# Fitting a nanobody to a hydrogenase surface

How can a binder cover oily side chains while satisfying the charged ones beside them? This site on hydrogenase from Enterobacteriaceae mixes isoleucines and aromatic rings with acidic residues, and burying a polar group is costly unless a partner replaces the water it loses.

Target sequence: MTISPKNPVCPLANKGFLITDAQTLPSLINAHPTLLVLLQSDPNKHPEVADSWIIIPEILKQFPATSYTAAFADSEQSELIAREYRILKYPALLFFRQSRFVGSLAGLYSWQEYSTRVAALLTTPGYRQDIPVITQ

Starting nanobody: EVKLVESGGGLVQPGGSLRLSCAASGFSVSFYKTGWYRQTPGKQRDLVADINFFGKTNYGDSVKGRFTISRDNTKNTVYLQMNSLKPEDTAVYYCAARRISAPEIKYWGQGTQVTVSS

This is the structural model for those sequences.
């Protein structure tokens, strides 16, 4: 898959990701037993964002497609959502299970680290957490 | 400052072995597609082997089965084990890296000479 370097366009909607924003996110959390949401910075300013468009879908192929729903927000909406969940670093994955926030992965990780941490977060029991967003 | 530093080249007899090292600084090899290209005089650089973000390896047809690429993330280094060397493997070997989302090589090393002479 090739990402245009001049005007990068996020391809995730064509890869089965739902689009969400700060207004619709609560409804999406309640509608899906397991939801993960990709937050991202402006790809024109931060070309590493385009790496996440390849990496995250490839990581998710390791898990049954029926075990999760994936969504993303554009950079403006990501900033709004990030404030609520205390996300300090992009790209970030937020995990929700049974209508509860269960954790996040903020920043880039190695393939092994992503595989291990995503697996753990997809199986974590849903419980409302008062704990701040996990970084790094 | 980003740097890729190759080492391990030299003169070897046909059938011999060499191990090339590519030490990276200024970026993490675990986030880049990193690998080896080689060039003989008057020709373009040809892919020898690379290893991507996911750990998947790819080899040029002429080296498959004889060369092995590997990566050590703790040493930020990529290796090329070259076995059963042939005179046709004589070339300058370059370490190269690119982001997974980018189509072009972003960083090149200085090259190390491998000479296989009968």
């Amino acid at each position: 898959m090739t990402i245009s370097p001049k005007n990068p366009v996020c391809p995730l909607a064509n890869k089965g990701f739902l689009i969400t924003d700060a207004q619709t996110l609560p409804s999406l959390i309640n509608a899906h037993p397991t939801l993960l949401v990709l937050l991202q910075s402006d790809p024109n300013k931060h070309p590493e964002v385009a790496d996440s468009w390849i990496i995250i879908p490839e990581i998710l192929k390791q898990f049954p497609a029926t075990s999760y729903t994936a969504a993303f927000a554009d950079s403006e909406q990501s900033e709004l959502i990030a404030r609520e969940y205390r996300i300090l670093k992009y790209p970030a994955l937020l995990f929700f299970r049974q209508s509860r926030f269960v954790g996040s992965l903020a920043g880039l990780y190695s393939w092994q680290e992503y595989s291990t941490r995503v697996a753990a977060l997809l199986t974590t029991p849903g419980y409302r957490q008062d704990i701040p967003v996990i970084t790094q | 400052e980003v740097k890729l530093v190759e080492s391990g080249g030299g003169l070897v007899q046909p059938g011999g072995s060499l191990r090339l090292s590519c030490a990276a600084s200024g970026f993490s090899v675990s986030f880049y597609k990193t690998g080896w290209y080689r060039q003989t005089p008057g020709k373009q650089r040809d892919l020898v082997a690379d290893i991507n973000f996911f750990g998947k390896t790819n080899y040029g047809d002429s080296v498959k089965g004889r060369f092995t690429i590997s990566r050590d993330n703790t040493k930020n280094t990529v290796y090329l084990q070259m076995n059963s060397l042939k005179p046709e493997d004589t070339a300058v070997y370059y370490c190269a890296a690119r982001r997974i989302s980018a189509p072009e090589i972003k960083y090149w090393g200085q090259g190390t000479q491998v000479t296989v002479s009968s």

Numbering runs sequentially along each chain and follows no antibody scheme. All structures and binding outcomes here are computed predictions, not measurements.

At the start, the binder's F31 in CDR1 rests on target L108 and Y109. In CDR2, F53 and F54 cover the area around target I55 and W111, while R99, I100 and S101 in CDR3 gather around target D51. Each variant is made from, and compared with, the best design so far, called the template.

## Variant 1

Q: What happens when F53E/S101Q puts an acid in CDR2 and a longer polar side chain in CDR3?

A: The pair is expected to hurt badly. In the template, F53 lies against target I55, S110, W111 and Y114, and S101 hydrogen-bonds to target D51. The variant cannot be placed reliably. Burying a charge or crowding the aspartate could each be responsible.

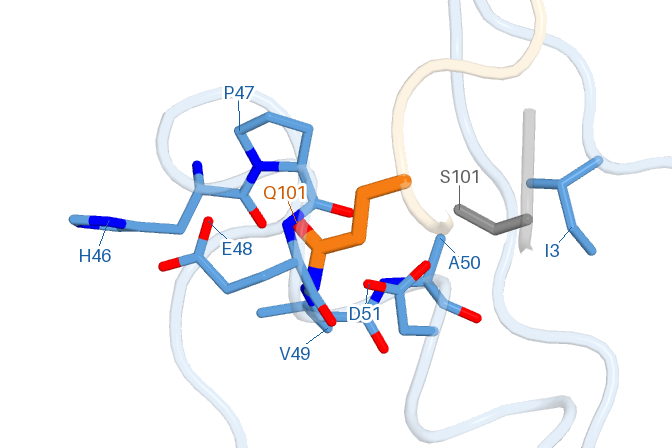
S101Q laid onto the template's pose near target E48, A50 and D51, with the old side chain gray, the new one orange and target residues blue. Dashes in these pictures mark polar contacts in a single prediction; the text counts only contacts that most of the models share.

## Variant 2

Q: How does I100F, an aromatic ring for a branched chain in CDR3, fare?

A: This swap is expected to hurt severely. I100 fits against target D51, I54 and I55, whereas phenylalanine yields no dependable model of the complex. Both residues are hydrophobic, so size or shape is the likely problem.

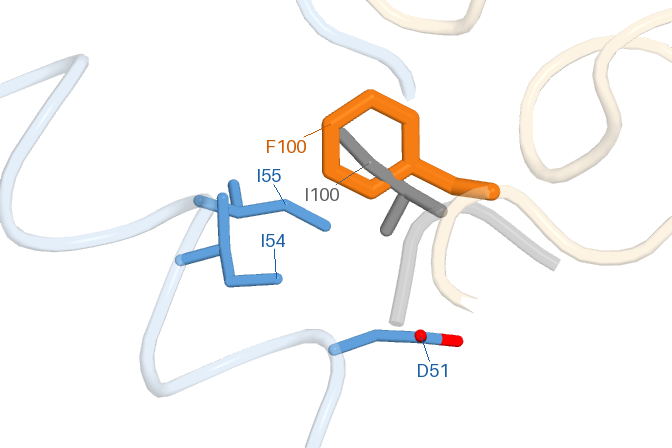
I100F beside target D51, I54 and I55.

## Variant 3

Q: What about F53R/P103L, with a positive charge in CDR2 and a leucine in CDR3?

A: Together they are expected to hurt greatly, and no clear binding geometry emerges. Arginine probably suits the surface around target I55 and W111 less well than F53 does. The binder's P103 has no steady contact, but replacing it could alter the loop's shape.

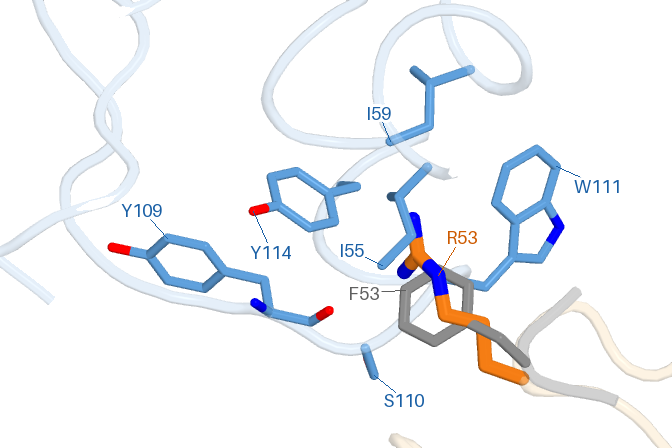
F53R laid onto the template's pose among target I55, W111 and Y114.

## Variant 4

Q: S30M/F53G lengthens a CDR1 side chain and removes one from CDR2. What follows?

A: These swaps are expected to hurt a great deal. S30 only grazes target S110, while F53 is well packed. Glycine removes that ring and loosens the backbone, which may be why the binder finds no settled position, although methionine could contribute.

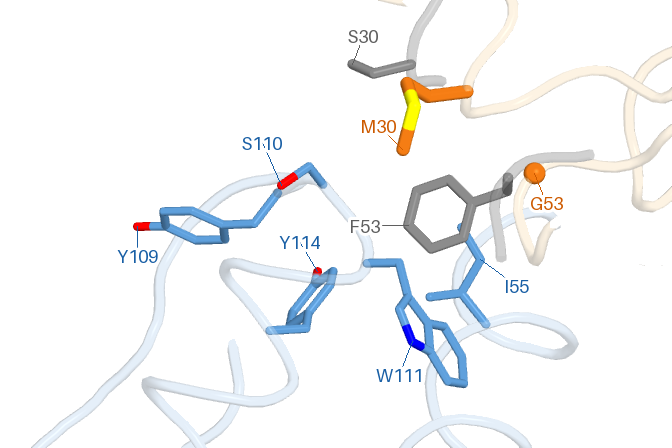
F53G and S30M near target I55, S110 and W111.

## Variant 5

Q: What does F53Y do by adding a hydroxyl to the CDR2 ring?

A: It is expected to help, and this variant becomes the template. Y53 keeps the packing against target I55, S110 and W111, gives up Y114, and gains hydrogen bonds to the target backbone at Y109, S110 and W111. Tyrosine seems to serve both sides of this patch, offering a ring to its oily side chains and a hydroxyl to its peptide groups.

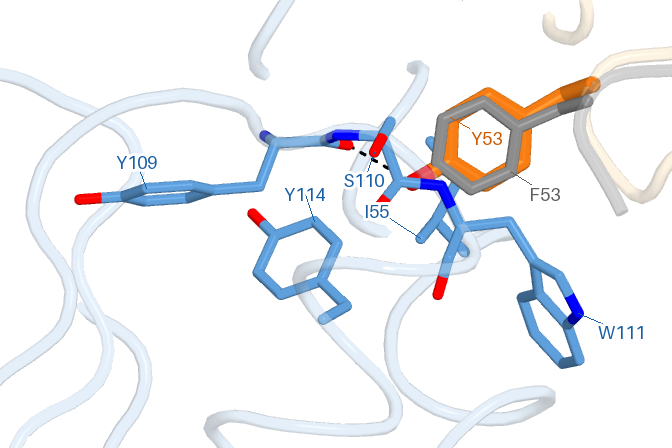
F53Y with target I55, Y109, S110, W111 and Y114.

## Variant 6

Q: Where does V29A/K33P/Y53F, which alters CDR1 and restores phenylalanine, lead?

A: The combination is expected to hurt badly, leaving the docking uncertain. Y53F removes the hydroxyl that reaches the target backbone. Yet the starting design docks with phenylalanine, so the other swaps probably matter too. Neither V29 nor K33 steadily touches the target, but alanine or proline might distort CDR1.

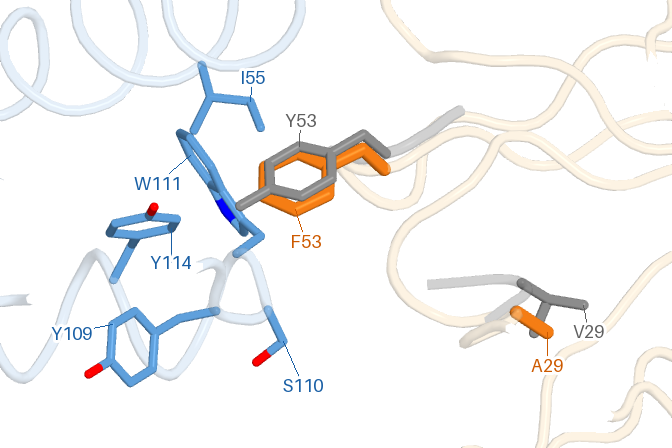
Y53F and V29A near target Y109, S110 and W111.

## Variant 7

Q: Suppose Y53S/R99Y/S101F takes a ring from CDR2 and adds rings to CDR3. What then?

A: It is expected to hurt sharply, with no credible placement on the target. In the template, R99 forms a salt bridge with target D51 and a hydrogen bond to the backbone of target P47, and S101 also bonds to D51. The arginine's charge, the hydroxyl at 101 and the Y53 ring go together, so their effects cannot be separated.

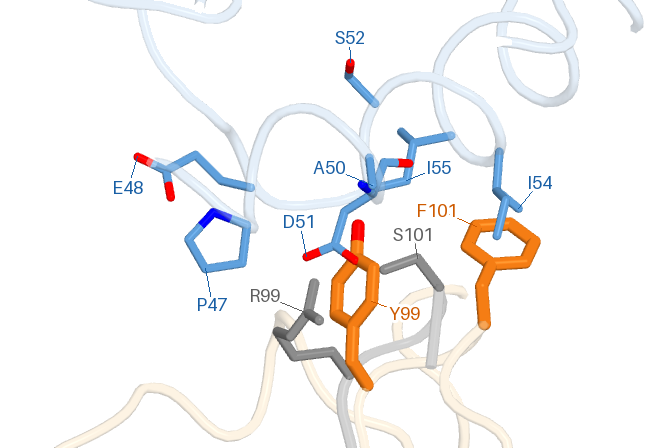
S101F and R99Y laid onto the template's pose near target P47, A50 and D51.

## Variant 8

Q: How does the binder respond to Y53F/I100N, less polar in CDR2 and more polar in CDR3?

A: The exchange is expected to hurt severely, and the modelled complex is unreliable. Phenylalanine lacks the hydrogen-bonding hydroxyl of Y53, while asparagine brings an amide where I100 meets target I54 and I55. Each swap plausibly mismatches its surroundings.

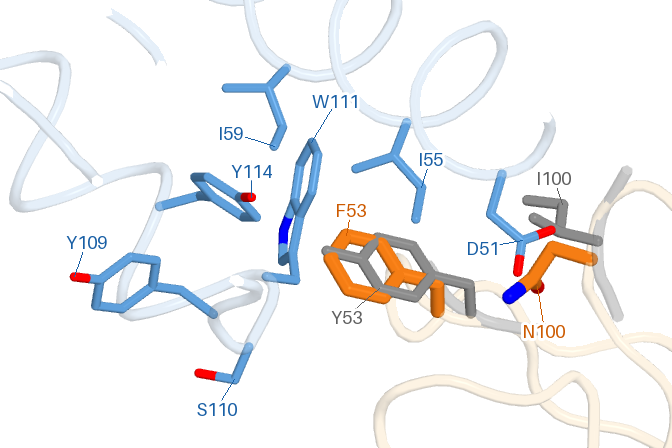
Y53F and I100N with target D51, I55, S110 and W111.

## Variant 9

Q: What comes of placing neighbouring tryptophans in CDR3 with R99W/I100W?

A: They are expected to hurt greatly. R99 pairs with target D51, and I100 sits against the same helix. Tryptophan is uncharged and far bulkier than isoleucine, so a lost salt bridge and crowding are reasonable suspects, though there is no trustworthy structure to inspect.

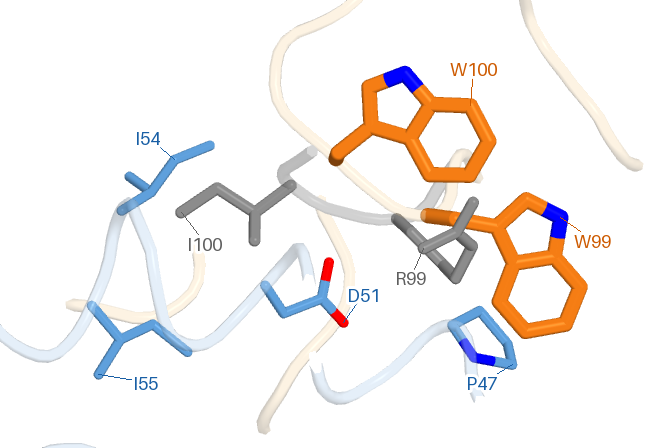
R99W and I100W laid onto the template's pose beside target P47, D51, I54 and I55.

## Variant 10

Q: K33V/A102R removes a positive charge from CDR1 and adds one to CDR3. What is the effect?

A: The pair is expected to help, and both swaps join Y53 in the template. Position 33 has no steady contact before or after. R102 brushes target S4, P5 and P8, where alanine made no lasting contact. Meanwhile, binder F31 loses target L108 and binder F54 loses target I54. These contacts do not readily explain the gain, and neither swap can be credited alone.

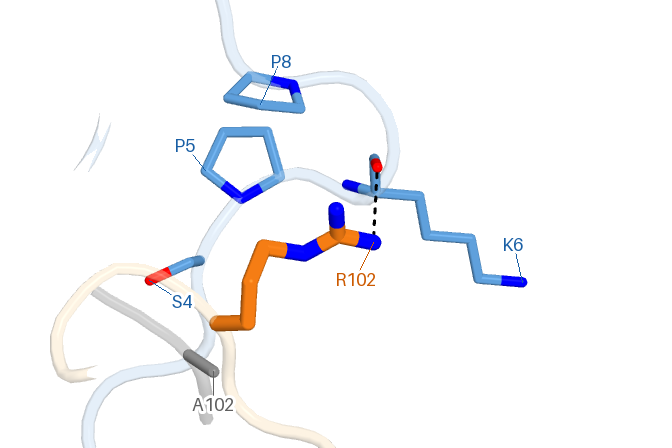
A102R near target S4, P5, K6 and P8.

## Variant 11

Q: What if F31M/F54H replaces phenylalanines in both CDR1 and CDR2?

A: This is expected to hurt. M31 extends its packing from target Y109 to L108 and S110, but H54 keeps only target W111, losing I55 and E58. Binder Y53 gains contact with target I54 and binder I100 gains a backbone hydrogen bond to target D51, yet Y53 loses its bonds to target Y109 and S110 and its packing on S110. The CDR2 losses appear to outweigh the gains.

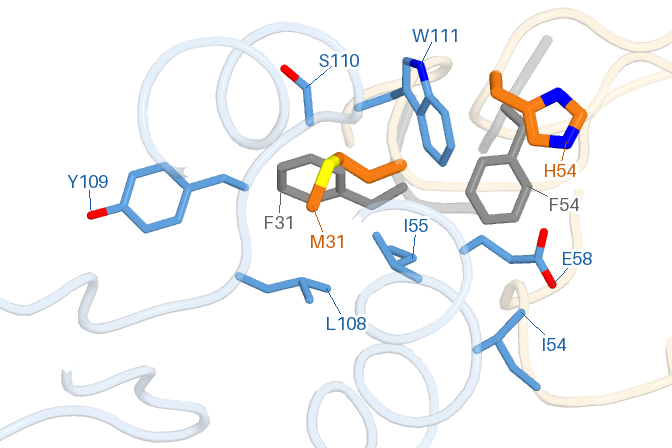
F31M and F54H with target I55, E58, Y109 and W111.

## Variant 12

Q: How does F31L/I100L/P103S, with leucines in CDR1 and CDR3 and a serine for proline, compare?

A: The set is expected to help, and all its swaps enter the template. L31 still rests on target Y109. Where I100 packed against target D51 and I54, L100 covers I54 and I55 and makes a backbone hydrogen bond to D51. S103 gives up proline's faint touch on target M1. Binder F54 regains target I54, and R99 picks up target E48. CDR3 may sit more snugly on the helix, though no swap is tested separately.

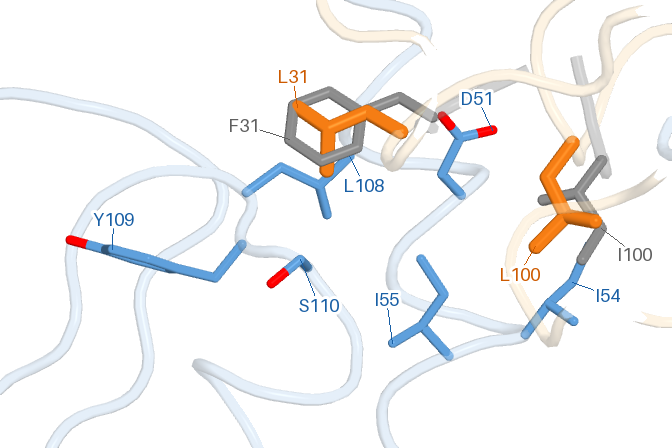
I100L and F31L with target D51, I54, I55 and Y109.

## Variant 13

Q: What happens when Y53Q offers an amide in place of the phenol?

A: The swap is expected to hurt badly. Y53 packs against target I55, Y109, S110 and W111 and bonds to the nearby backbone, whereas Q53 merely skims target D51, I55 and W111. Hydrogen-bonding ability seems insufficient without a ring to fill the space and aim the polar group.

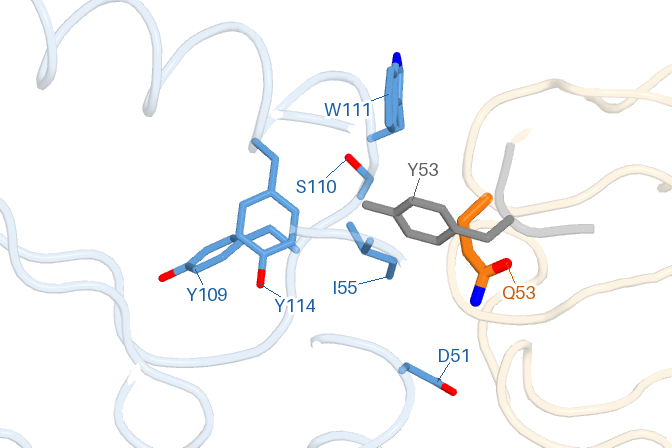
Y53Q among target D51, I55, Y109, S110 and W111.

## Variant 14

Q: Does E104H, which removes an acid from CDR3, change anything?

A: It is expected to make little difference, so the template keeps E104. The glutamate only just reaches target P5, and histidine makes no lasting contact. This position probably lies too near the edge for the swap to matter.

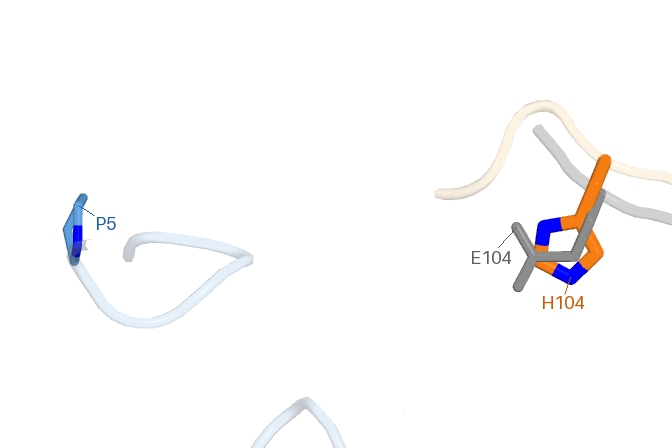
E104H near target P5.

## Variant 15

Q: What about Y53L/R98K, with an aliphatic residue in CDR2 and a different base in CDR3?

A: These swaps are expected to hurt severely. L53 retains only target I55, losing the packing and hydrogen bonds along target Y109 to W111. Neither R98 nor K98 steadily contacts the target, which makes position 53 the likelier cause.

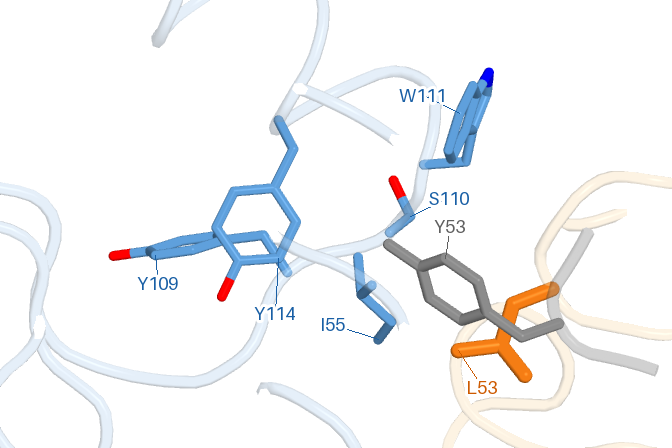
Y53L beside target I55, Y109, S110 and W111.

## Variant 16

Q: How do the flexible methionines of S30M/Y53M fare?

A: They are expected to hurt a great deal. M30 packs against target S110, which serine only grazed, but M53 holds just target I55 and makes none of tyrosine's backbone bonds. Extra contact from CDR1 apparently cannot repay that loss.

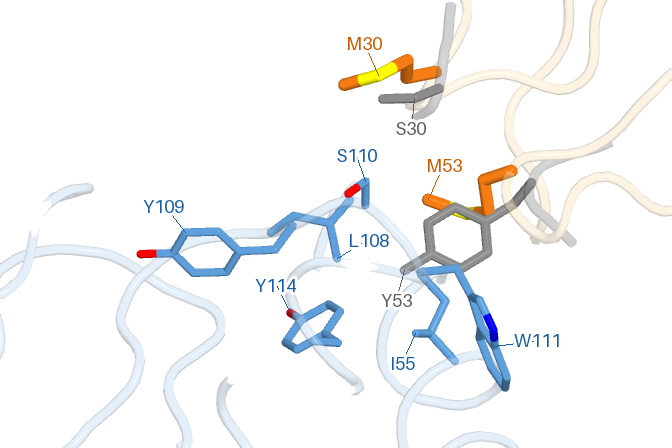
Y53M and S30M near target I55, S110 and W111.

## Variant 17

Q: Y53F/S101D removes a hydroxyl from CDR2 and puts an acid in CDR3. What results?

A: The pair is expected to hurt sharply, and no convincing arrangement is found. S101 nestles against target I3, A50 and D51, bonding to D51 through both backbone and side chain. An aspartate there would probably repel D51, on top of the bonds lost at position 53.

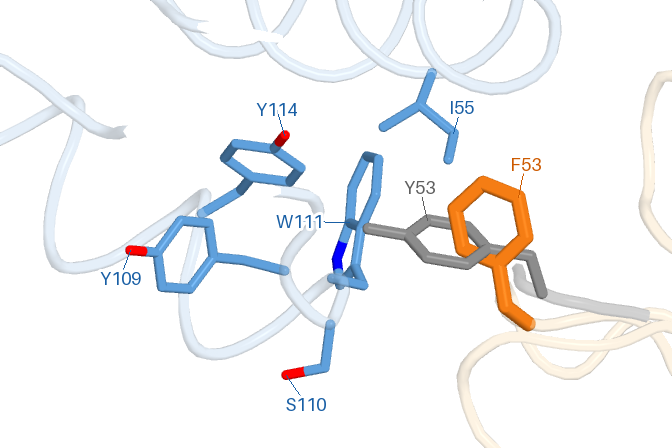
Y53F laid onto the template's pose near target Y109, S110 and W111.

## Variant 18

Q: What do added tyrosines in CDR2 and CDR3, F54Y/L100Y, bring?

A: They are expected to hurt greatly, leaving the binder's position unresolved. Binder F54 packs against target I54, I55, E58 and W111, and L100 shares the isoleucines. A ring at 100 may fit poorly, as I100F suggests, and a hydroxyl at binder position 54 may lack a partner.

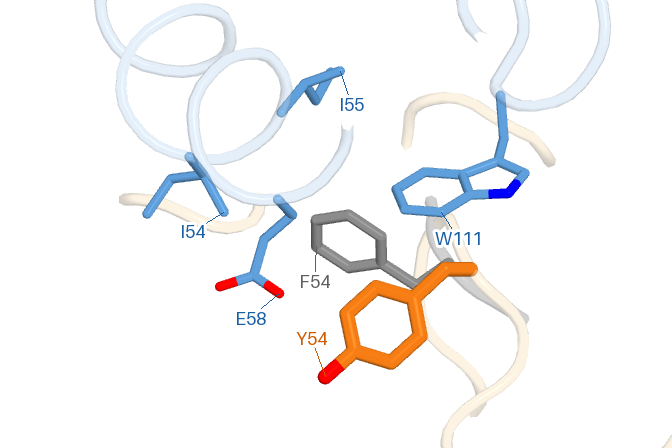
F54Y with target I54, I55, E58 and W111.

## What this target wants

The best design is variant 12, which carries F31L/K33V/F53Y/I100L/A102R/P103S. It is predicted to be far better than the start, with a confidently modelled interface.

Final sequence: EVKLVESGGGLVQPGGSLRLSCAASGFSVSLYVTGWYRQTPGKQRDLVADINYFGKTNYGDSVKGRFTISRDNTKNTVYLQMNSLKPEDTAVYYCAARRLSRSEIKYWGQGTQVTVSS

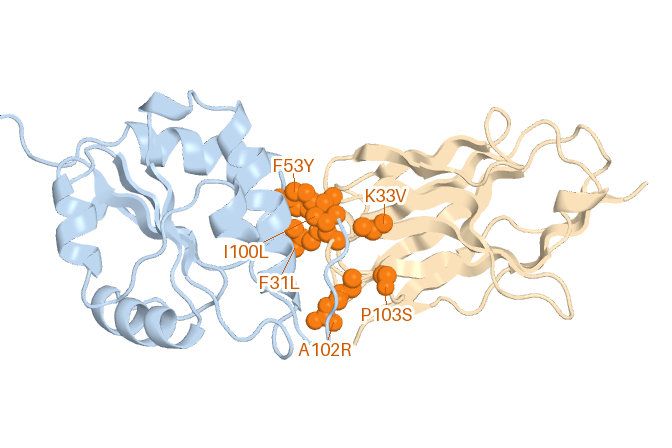
The whole final complex, with the target pale blue, the binder pale orange and side chains that differ from the start as orange spheres.

In CDR2, the predictions favor tyrosine at 53, whose ring packs around target I55 and W111 while its hydroxyl can reach the target backbone. It is the only gain traced to a single swap. Next to it, they favor keeping F54 against the target helix, although its replacements are only tried alongside other swaps.

In CDR3, they favor surrounding target D51 with a positive R99, a small polar S101 and the backbone of position 100, where an aliphatic side chain such as leucine covers target I54 and I55. At the edges, L31 rests on target Y109, and R102 in the final model packs against target P5 and bonds to the backbone of target P43.

The predictions argue against losing the ring or hydroxyl at 53 and against aromatic bulk at 100. Less directly, since these swaps come in combinations, they also disfavor asparagine at 100, aromatics at 99, and large or acidic residues at 101.